# Designing an antibody Fv against an archaeal MJ1316 protein

The target is the MJ1316 RNA cyclic group end recognition domain-containing protein from Archaea.

Target sequence: MVYPREVLNKFKWTDGESLDDATIWYIHRGSPGDIMAISGRRIKNLGPGFFEVDDATIPYHRILRIEYRGEVVFDKEVESARQEKDSTTQQ

Starting Fv, with heavy (H:) and light (L:) chains each numbered sequentially: VH: EVQLVQSGAEVKKPGSSVKVSCKASGGTISNYPVSWVRQAPGQGLEWMGGIIPSGDVTNYAQKFQGRVTITADESTSTAYMELSSLRSEDTAVYYCARGFIERGRLGIYYDSWGQGTLVTVSS VL: NFMLTQPHSVSESPGKTVTISCTRSSGSIGSYGVYWYQQRPGSAPTTVIYRNDKRPSGVPDRFSGSIDSSSNSASLTISGLKTEDEADYYCQSYGRSSNQMVFGGGTKLTVL

Folding the sequences together gives this model.
């Protein structure tokens, strides 16, 4: 199980890693296709249930994908499919 | 209706740099992905990199990492691609394309392409 | 990373149907979306199919896209071929990054 908050905090607090190398794709009403992508360098704060960008507070559950150094490290559709598969396998 | 107009053809010497512009008219590039794709004579399409200006997001193909710089000026709705240390194999038509981010599988659908810019690299 | 393999050329008569294949070397073909572009000589590419099987506005319904998971391939099918369909066709998909485009080698369609 992969949680976006834990992924982002790992990049922020682990030596040799940096939020600056992350790209966060999230639901944003008003953007084309209702999706926005930002560089992790624009994250001002990682709160308990949300992250802050400029003057906005964005819940982690709006995150659809996190990319880090050109690789996908979180994908909401992949995590949903894995959750269903794990439940079926436990039978 | 967005139209992408690119700068004119260029002839360059090996070792120099080229900067191609891509201006959107009838729209904006601010939260729209803009990609650069090249096509060498008689060859297929090759992605070089892209930018999402409002999010300060850039990505480059591994092949071009270190030689390509993609930037945007939101106030003029213009994207730029600069390729340095030019070689003869960089002779190609360079295209810009503007898309939007699709819902669902989180892909990019490109709805507009520029007319292309021929860059010829010769001594 | 991965490769997209297309036949080098295909040909068919006006009024007939042609199918152009696109095989992905690693990862599931439909998971990242498959896009098809038409390019006439001297022109920029235009999108004829996006996200596996969807047509942009203005593209005739005789253009269709499909996925075959068993062969890990995508197909562009053009029915009722017209001479104006003669062009190069590229498949394209995304890799690890959402905007990392990977193109197939292209297929030259000749309408005889």
């Amino acid at each position: 199980m992969v949680y976006p908050r834990e992924v982002l905090n790992k990049f922020k607090w682990t030596d040799g890693e940096s939020l600056d190398d992350a790209t966060i794709w999230y639901i944003h009403r008003g953007s084309p296709g209702d999706i926005m992508a930002i560089s992790g360098r624009r994250i001002k704060n990682l709160g308990p249930g949300f992250f802050e960008v400029d003057d906005a507070t964005i819940p982690y559950h709006r995150i659809l994908r996190i990319e880090y150094r050109g690789e996908v490290v979180f994908d909401k559709e992949v995590e949903s499919a894995r959750q269903e598969k794990d439940s079926t396998t436990q039978q | 209706e967005v139209q992408l107009v690119q700068s004119g053809a260029e002839v360059k010497k090996p070792g120099s740099s080229v900067k191609v512009s891509c201006k959107a008219s009838g729209g904006t590039i601010s939260n729209y992905p803009v990609s650069w794709v090249r096509q060498a004579p008689g060859q297929g399409l090759e992605w070089m990199g892209g930018i999402i200006p409002s999010g300060d997001v850039t990505n480059y193909a591994q092949k071009f990492q270190g030689r390509v710089t993609i930037t945007a000026d939101e106030s003029t709705s213009t994207a730029y691609m600069e390729l340095s240390s030019l070689r003869s194999e960089d002779t190609a038509v360079y295209y810009c394309a503007r898309g939007f981010i699709e819902r669902g599988r989180l892909g990019i659908y490109y709805d507009s392409w520029g007319q292309g810019t021929l860059v010829t690299v010769s001594s | 990373n991965f490769m997209l393999t297309q036949p080098h050329s295909v040909s068919e008569s006006p009024g007939k149907t042609v199918t152009i294949s696109c095989t992905r070397s690693s990862g599931s073909i439909g998971s990242y979306g498959v896009y098809w572009y038409q390019q006439r000589p001297g022109s920029a590419p235009t999108t004829v199919i996006y996200r596996n099987d969807k047509r942009p506005s203005g593209v005739p319904d005789r253009f269709s896209g499909s996925i075959d998971s068993s062969s890990n391939s995508a197909s562009l099918t053009i029915s009722g071929l017209k001479t104006e369909d003669e062009a190069d066709y590229y498949c394209q998909s995304y890799g690890r990054s959402s905007n990392q485009m990977v193109f197939g080698g292209g297929t030259k369609l000749t309408v005889l």

Every structure and verdict here comes from computation, with no affinity measured.

## Mutant 1

H:Ile52 rests against target Trp25. What happens on changing H:isoleucine 52 to tryptophan?

Prediction: The mutant scores far below the starting design, which remains the running best. No reliable pose emerges, perhaps because the large indole ring lacks room.

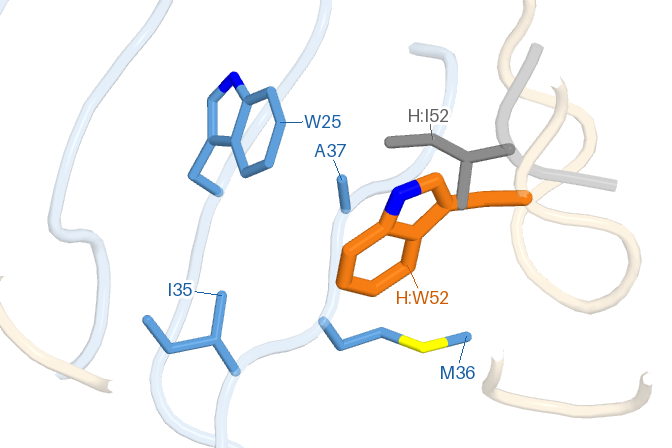
H:isoleucine 52 (gray) to tryptophan (orange), with target Trp25, Ile35, Met36 and Ala37 (blue). Here and below, any dashes link polar atoms that lie close in one sampled model; a bond that most other predictions lack is treated as absent in the text.

## Mutant 2

H:Ile101 lies against target Trp25 and Ile35. How does H:isoleucine 101 to tyrosine fare?

Prediction: It scores about level with the running best and is not kept. Tyrosine preserves both contacts and hydrogen-bonds to target Trp25, while L:Tyr32 and L:Arg96 reach target Arg65. Extra contacts need not bring a net gain.

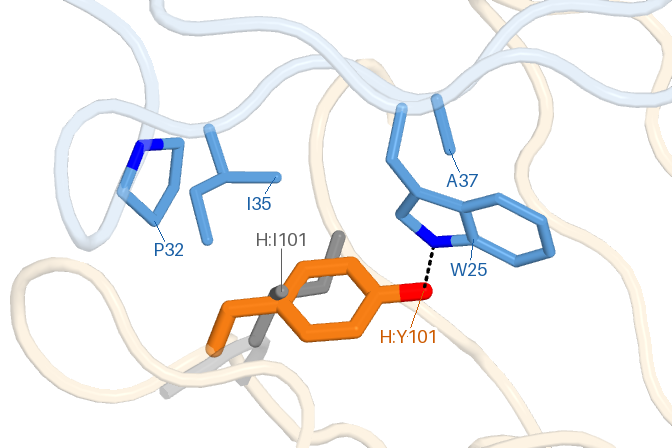
H:isoleucine 101 to tyrosine, with target Trp25 and Ile35.

## Mutant 3

H:Arg103 touches target Ile35, while H:Ile108 has no lasting target contact. What about H:arginine 103 to tyrosine with H:isoleucine 108 to glutamine?

Prediction: The pair is expected to hurt greatly and is dropped. With no trustworthy pose and two simultaneous replacements, the cause stays open.

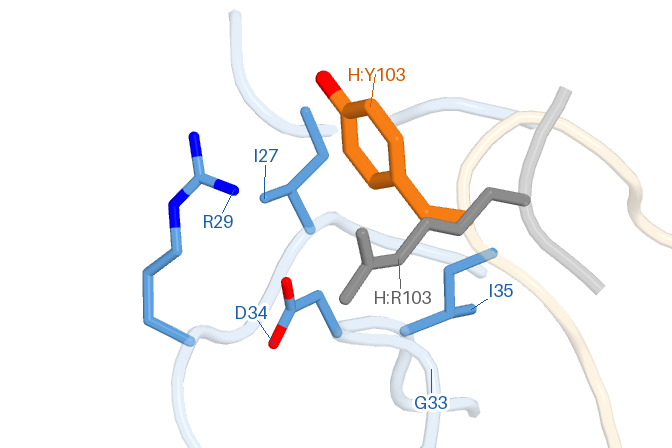
H:arginine 103 to tyrosine, with target Ile27, Arg29 and Ile35.

## Mutant 4

Beside H:Arg103 and its contact with target Ile35, H:Gly104 grazes target Glu77. What follows from H:arginine 103 to leucine plus H:glycine 104 to arginine?

Prediction: This is predicted to weaken binding, so the running best stands. Both positions keep their contacts, but L:Ser98 loses a hydrogen bond to target Glu67. The loop may shift, though neither replacement can be singled out.

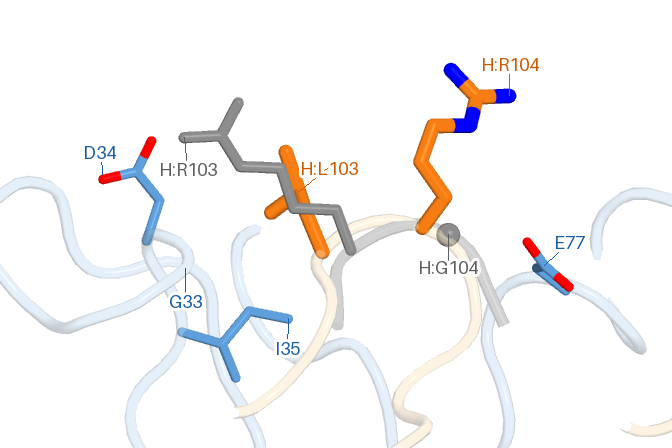
H:arginine 103 to leucine and H:glycine 104 to arginine, with target Ile35 and Glu77.

## Mutant 5

H:Phe100 sits on target Pro32, and the backbone of H:Arg105 hydrogen-bonds to target Arg65. What if we change H:phenylalanine 100 to tyrosine and H:arginine 105 to serine?

Prediction: The mutant scores above the running best, and both replacements carry forward. H:Tyr100 covers target Pro32 and Gly33, and H:Ser105 keeps the backbone bond, although L:Ser98 loses a hydrogen bond to target Glu67. Broader ring contact may help, and a backbone bond needs no long side chain, but the credit cannot be divided.

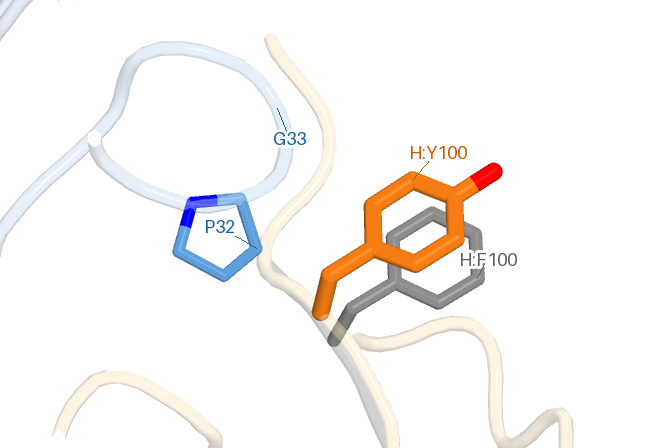
H:phenylalanine 100 to tyrosine, with target Pro32 and Gly33.

## Mutant 6

H:Val57 nestles against target Thr23, Ala37 and Ile38. What does H:valine 57 to aspartate do?

Prediction: It is expected to hurt and is set aside. Of those three contacts only Thr23 remains, and H:Gly55 loses its backbone bond to target Ser39. Aspartate probably suits this patch poorly, being polar and close to the like charge of target Glu67.

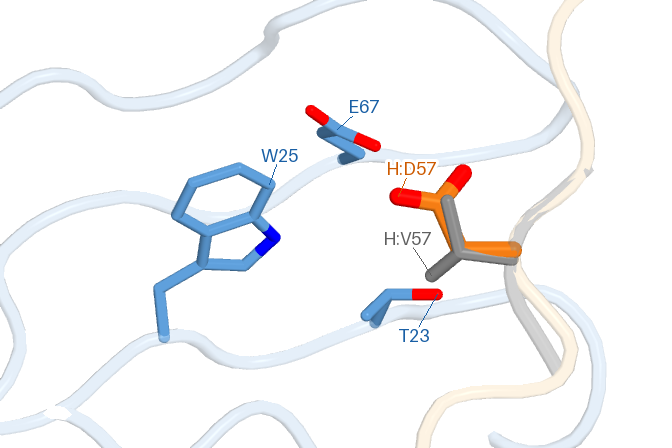
H:valine 57 to aspartate, with target Thr23, Trp25 and Glu67, the old binder overlaid on the new pose.

## Mutant 7

H:Tyr100 covers target Pro32 and Gly33. Where does H:tyrosine 100 to glutamate land?

Prediction: It scores far below the running best, so tyrosine stays. No dependable pose is found. A flexible, charged side chain is probably a poor substitute for a flat ring against proline.

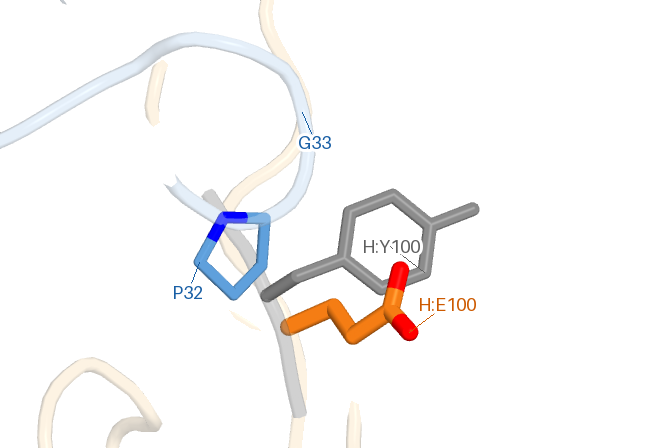
H:tyrosine 100 to glutamate, with target Pro32 and Gly33.

## Mutant 8

H:Ile52 now just brushes target Ala37, while H:Ile101 meets target Trp25 and Ile35. What comes of H:isoleucine 52 to valine with H:isoleucine 101 to valine?

Prediction: The pair is predicted to weaken binding sharply and is discarded. The same contacts persist, so they do not explain the drop. Losing a carbon at either position may loosen the packing.

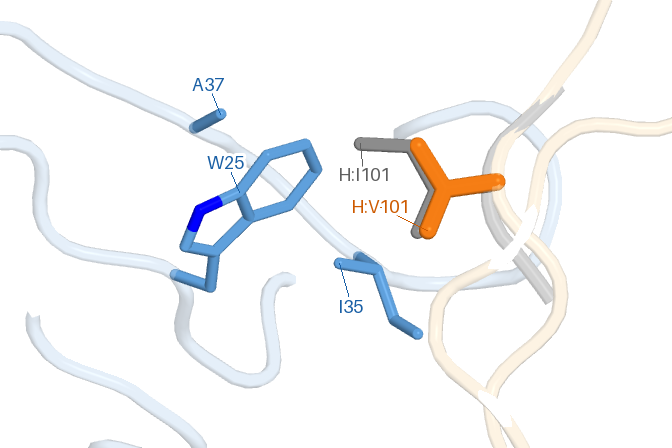
H:isoleucine 101 to valine, with target Trp25, Ile35 and Ala37.

## Mutant 9

L:Ser97 and target Val72 share a hydrogen bond between their backbones. How does L:serine 97 to threonine compare?

Prediction: Binding is expected to stay much the same, and serine remains. Threonine trades that bond for contact with target Gly70, while L:Ser98 settles against target Trp25. The gains and the loss may cancel.

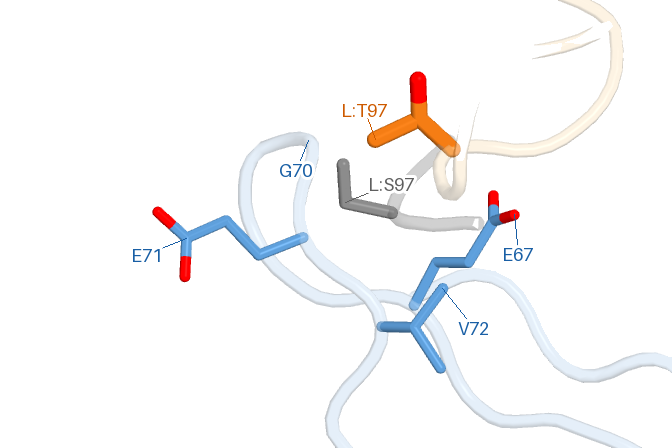
L:serine 97 to threonine, with target Gly70 and Val72.

## Mutant 10

L:Asn99 only skims target Trp25, Arg65 and Glu67. What should we expect of L:asparagine 99 to glycine?

Prediction: It is predicted to strengthen binding and joins the running best. Glycine makes no stable target contact, but L:Arg96 gains a salt bridge to target Glu71, L:Ser97 hydrogen-bonds to target Glu67, and L:Ser98 meets target Trp25. Glycine's small size and backbone freedom plausibly let its neighbors fit better.

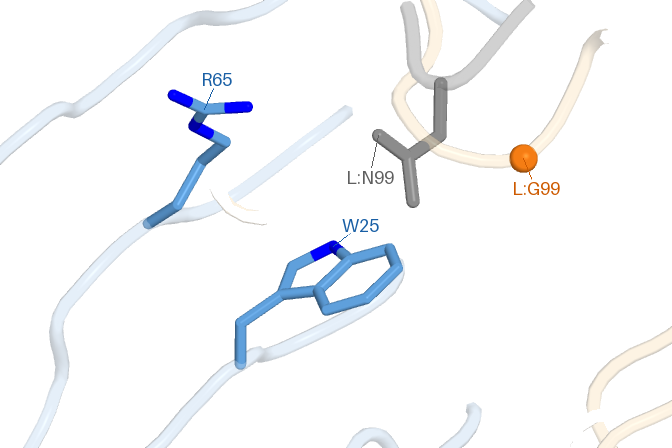
L:asparagine 99 to glycine, with target Trp25 and Arg65.

## Mutant 11

H:Tyr100 leans on target Pro32, and the backbone of H:Ser105 bonds to target Arg65. What of H:tyrosine 100 to asparagine together with H:serine 105 to glutamate?

Prediction: Scoring far below the running best, the mutant is rejected. It yields no credible pose. Losing the ring would fit mutant 7, but the new charge could also contribute.

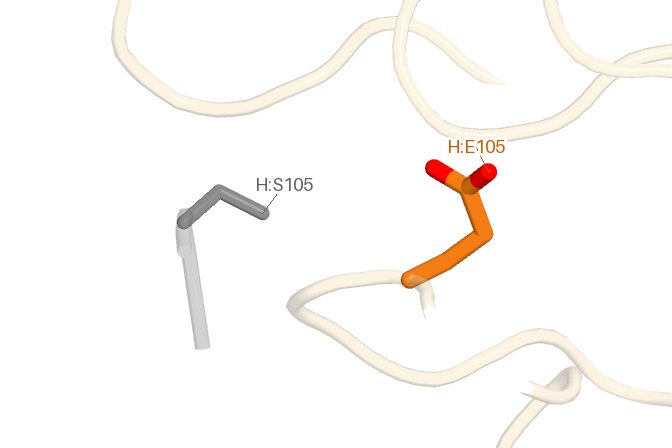
H:serine 105 to glutamate, with the mutant overlaid on the earlier pose and no target residue near enough to draw.

## Mutant 12

H:Glu102 makes glancing contact with target Ile35. What is the effect of H:glutamate 102 to aspartate?

Prediction: The replacement is expected to hurt, and glutamate stays. That contact disappears, as do the packing of H:Asp56 against target Arg42, that of H:Arg103 against target Leu64, and the bond from H:Ser105 to target Arg65. Since charge is unchanged, side-chain length may matter for the loop's shape.

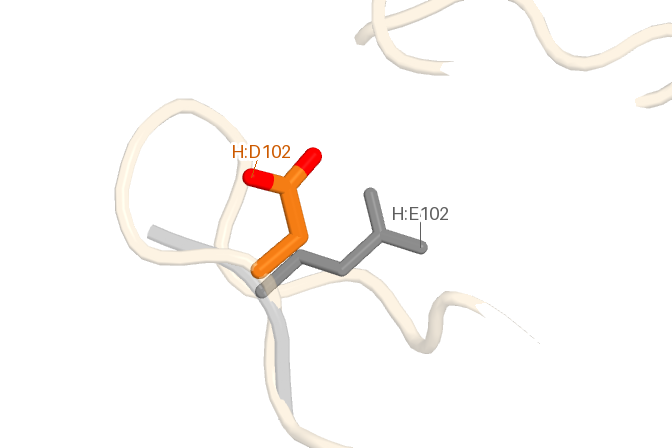
H:glutamate 102 to aspartate, with no target residue near enough to draw.

## Mutant 13

H:Val57 currently contacts target Thr23 and Ile38. How about H:valine 57 to phenylalanine?

Prediction: It scores below the running best and is left behind. The ring touches only target Thr23, while H:Asn31 moves from target Pro32 to Met36 and H:Ile52 gains target Met36 and Ala37. Aspartate also lost target Ile38, suggesting that this site prefers a compact, nonpolar side chain.

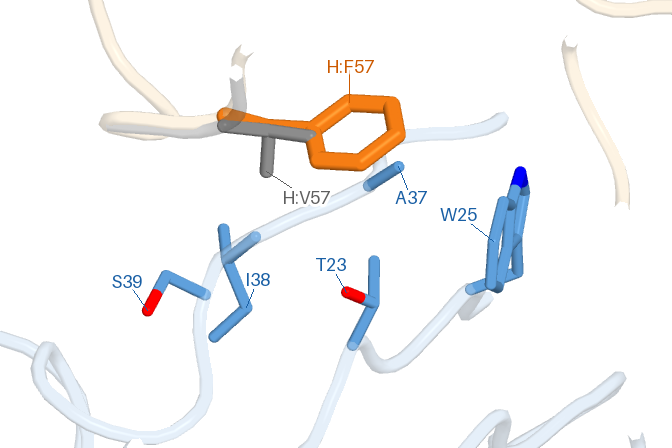
H:valine 57 to phenylalanine, with target Thr23, Ala37 and Ile38.

## Mutant 14

H:Pro33 has no persistent contact with the target. What happens with H:proline 33 to alanine?

Prediction: Alanine is expected to help and enters the running best. It makes no steady contact either, yet H:Ile52 gains target Met36, H:Tyr100 regains target Gly33, and H:Ile101 reaches target Ala37. Meanwhile H:Asn31 leaves target Pro32, H:Arg103 leaves target Ile27, and the L:Arg96 salt bridge goes. Removing proline's rigid ring may let the neighboring loops resettle.

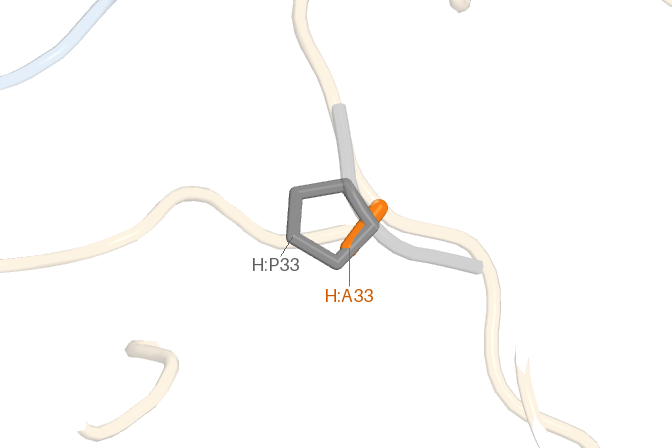
H:proline 33 to alanine, with no target residue near enough to draw.

## Mutant 15

The backbone of H:Gly55 hydrogen-bonds to that of target Ser39. How does H:glycine 55 to isoleucine turn out?

Prediction: It is predicted to weaken binding greatly, so glycine stays. No convincing pose remains. A branched side chain may block the close approach or strain a turn that glycine allows.

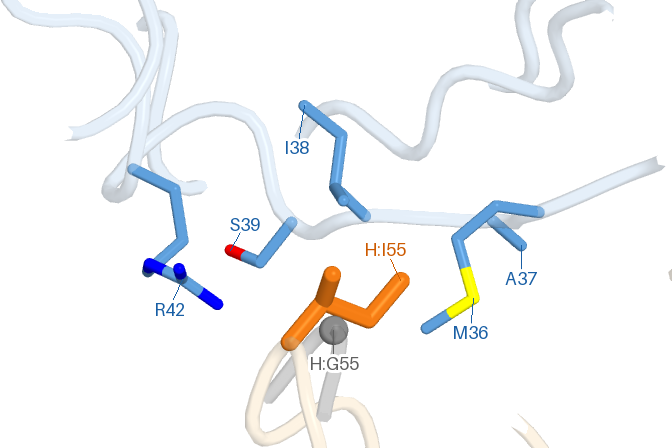
H:glycine 55 to isoleucine, overlaid on the earlier pose, with target Ile38, Ser39 and Arg42.

## Mutant 16

H:Tyr100 covers target Pro32 and Gly33, and H:Leu106 sits among target Trp25, Ile35, Leu64 and Arg65. What results from H:tyrosine 100 to glutamine with H:leucine 106 to phenylalanine?

Prediction: The pair scores far below the running best and is not adopted. Both positions keep their partners, but nearby packing rearranges: H:Ile101 loses target Met36 and Ala37, and H:Ile52 swaps target Met36 for Trp25. The lost ring at H:100, the added bulk at H:106, or both could be responsible.

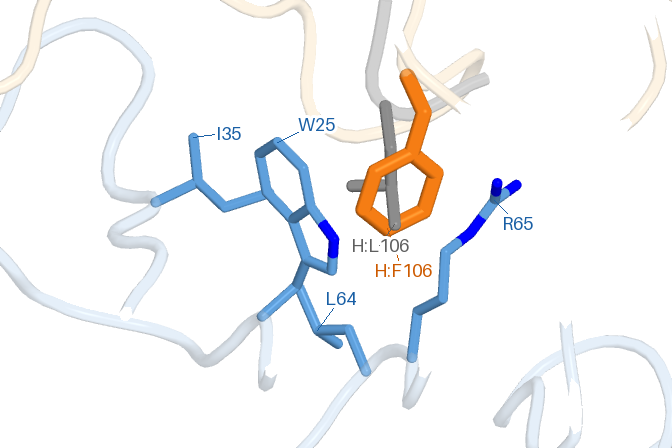
H:leucine 106 to phenylalanine, with target Trp25, Ile35, Leu64 and Arg65.

## What does this target want from a binder?

The overall best is mutant 14, carrying H:Ala33, H:Tyr100, H:Ser105 and L:Gly99. It scores far above the start, with a confidently predicted interface.

Final sequence: VH: EVQLVQSGAEVKKPGSSVKVSCKASGGTISNYAVSWVRQAPGQGLEWMGGIIPSGDVTNYAQKFQGRVTITADESTSTAYMELSSLRSEDTAVYYCARGYIERGSLGIYYDSWGQGTLVTVSS VL: NFMLTQPHSVSESPGKTVTISCTRSSGSIGSYGVYWYQQRPGSAPTTVIYRNDKRPSGVPDRFSGSIDSSSNSASLTISGLKTEDEADYYCQSYGRSSGQMVFGGGTKLTVL

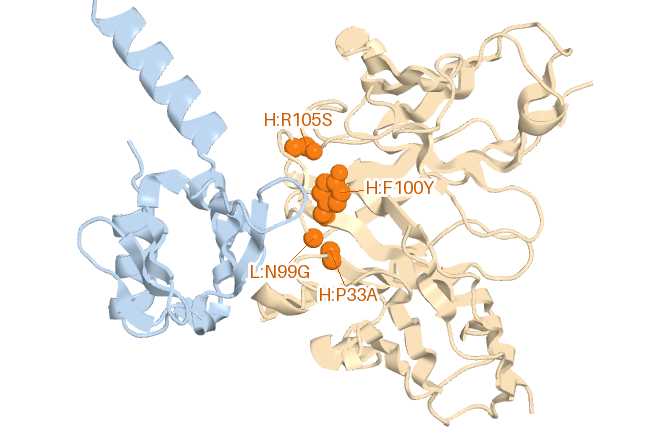
The final complex, with the target pale blue, the binder pale orange and the replaced side chains as orange spheres.

The predictions favor an aliphatic core, with H:Ile101 and H:Leu106 against target Trp25 and Ile35, and H:Ile52 against target Met36, although tyrosine is tolerated at H:101. They also favor an aromatic ring at H:100 over target Pro32 and a compact valine at H:57 by target Thr23 and Ile38.

Polar contacts complete the modelled interface. H:Gly55 pairs with the backbone of target Ser39, H:Asp56 forms a salt bridge with target Arg41, and L:Ser97 and L:Ser98 hydrogen-bond to target Glu67. Small residues at H:33 and L:99 appear to help indirectly.

The predictions disfavor added bulk at H:52, H:55 and H:57, acidic side chains at H:57 and H:100, shortening H:Glu102, and trimming H:Ile52 and H:Ile101 together.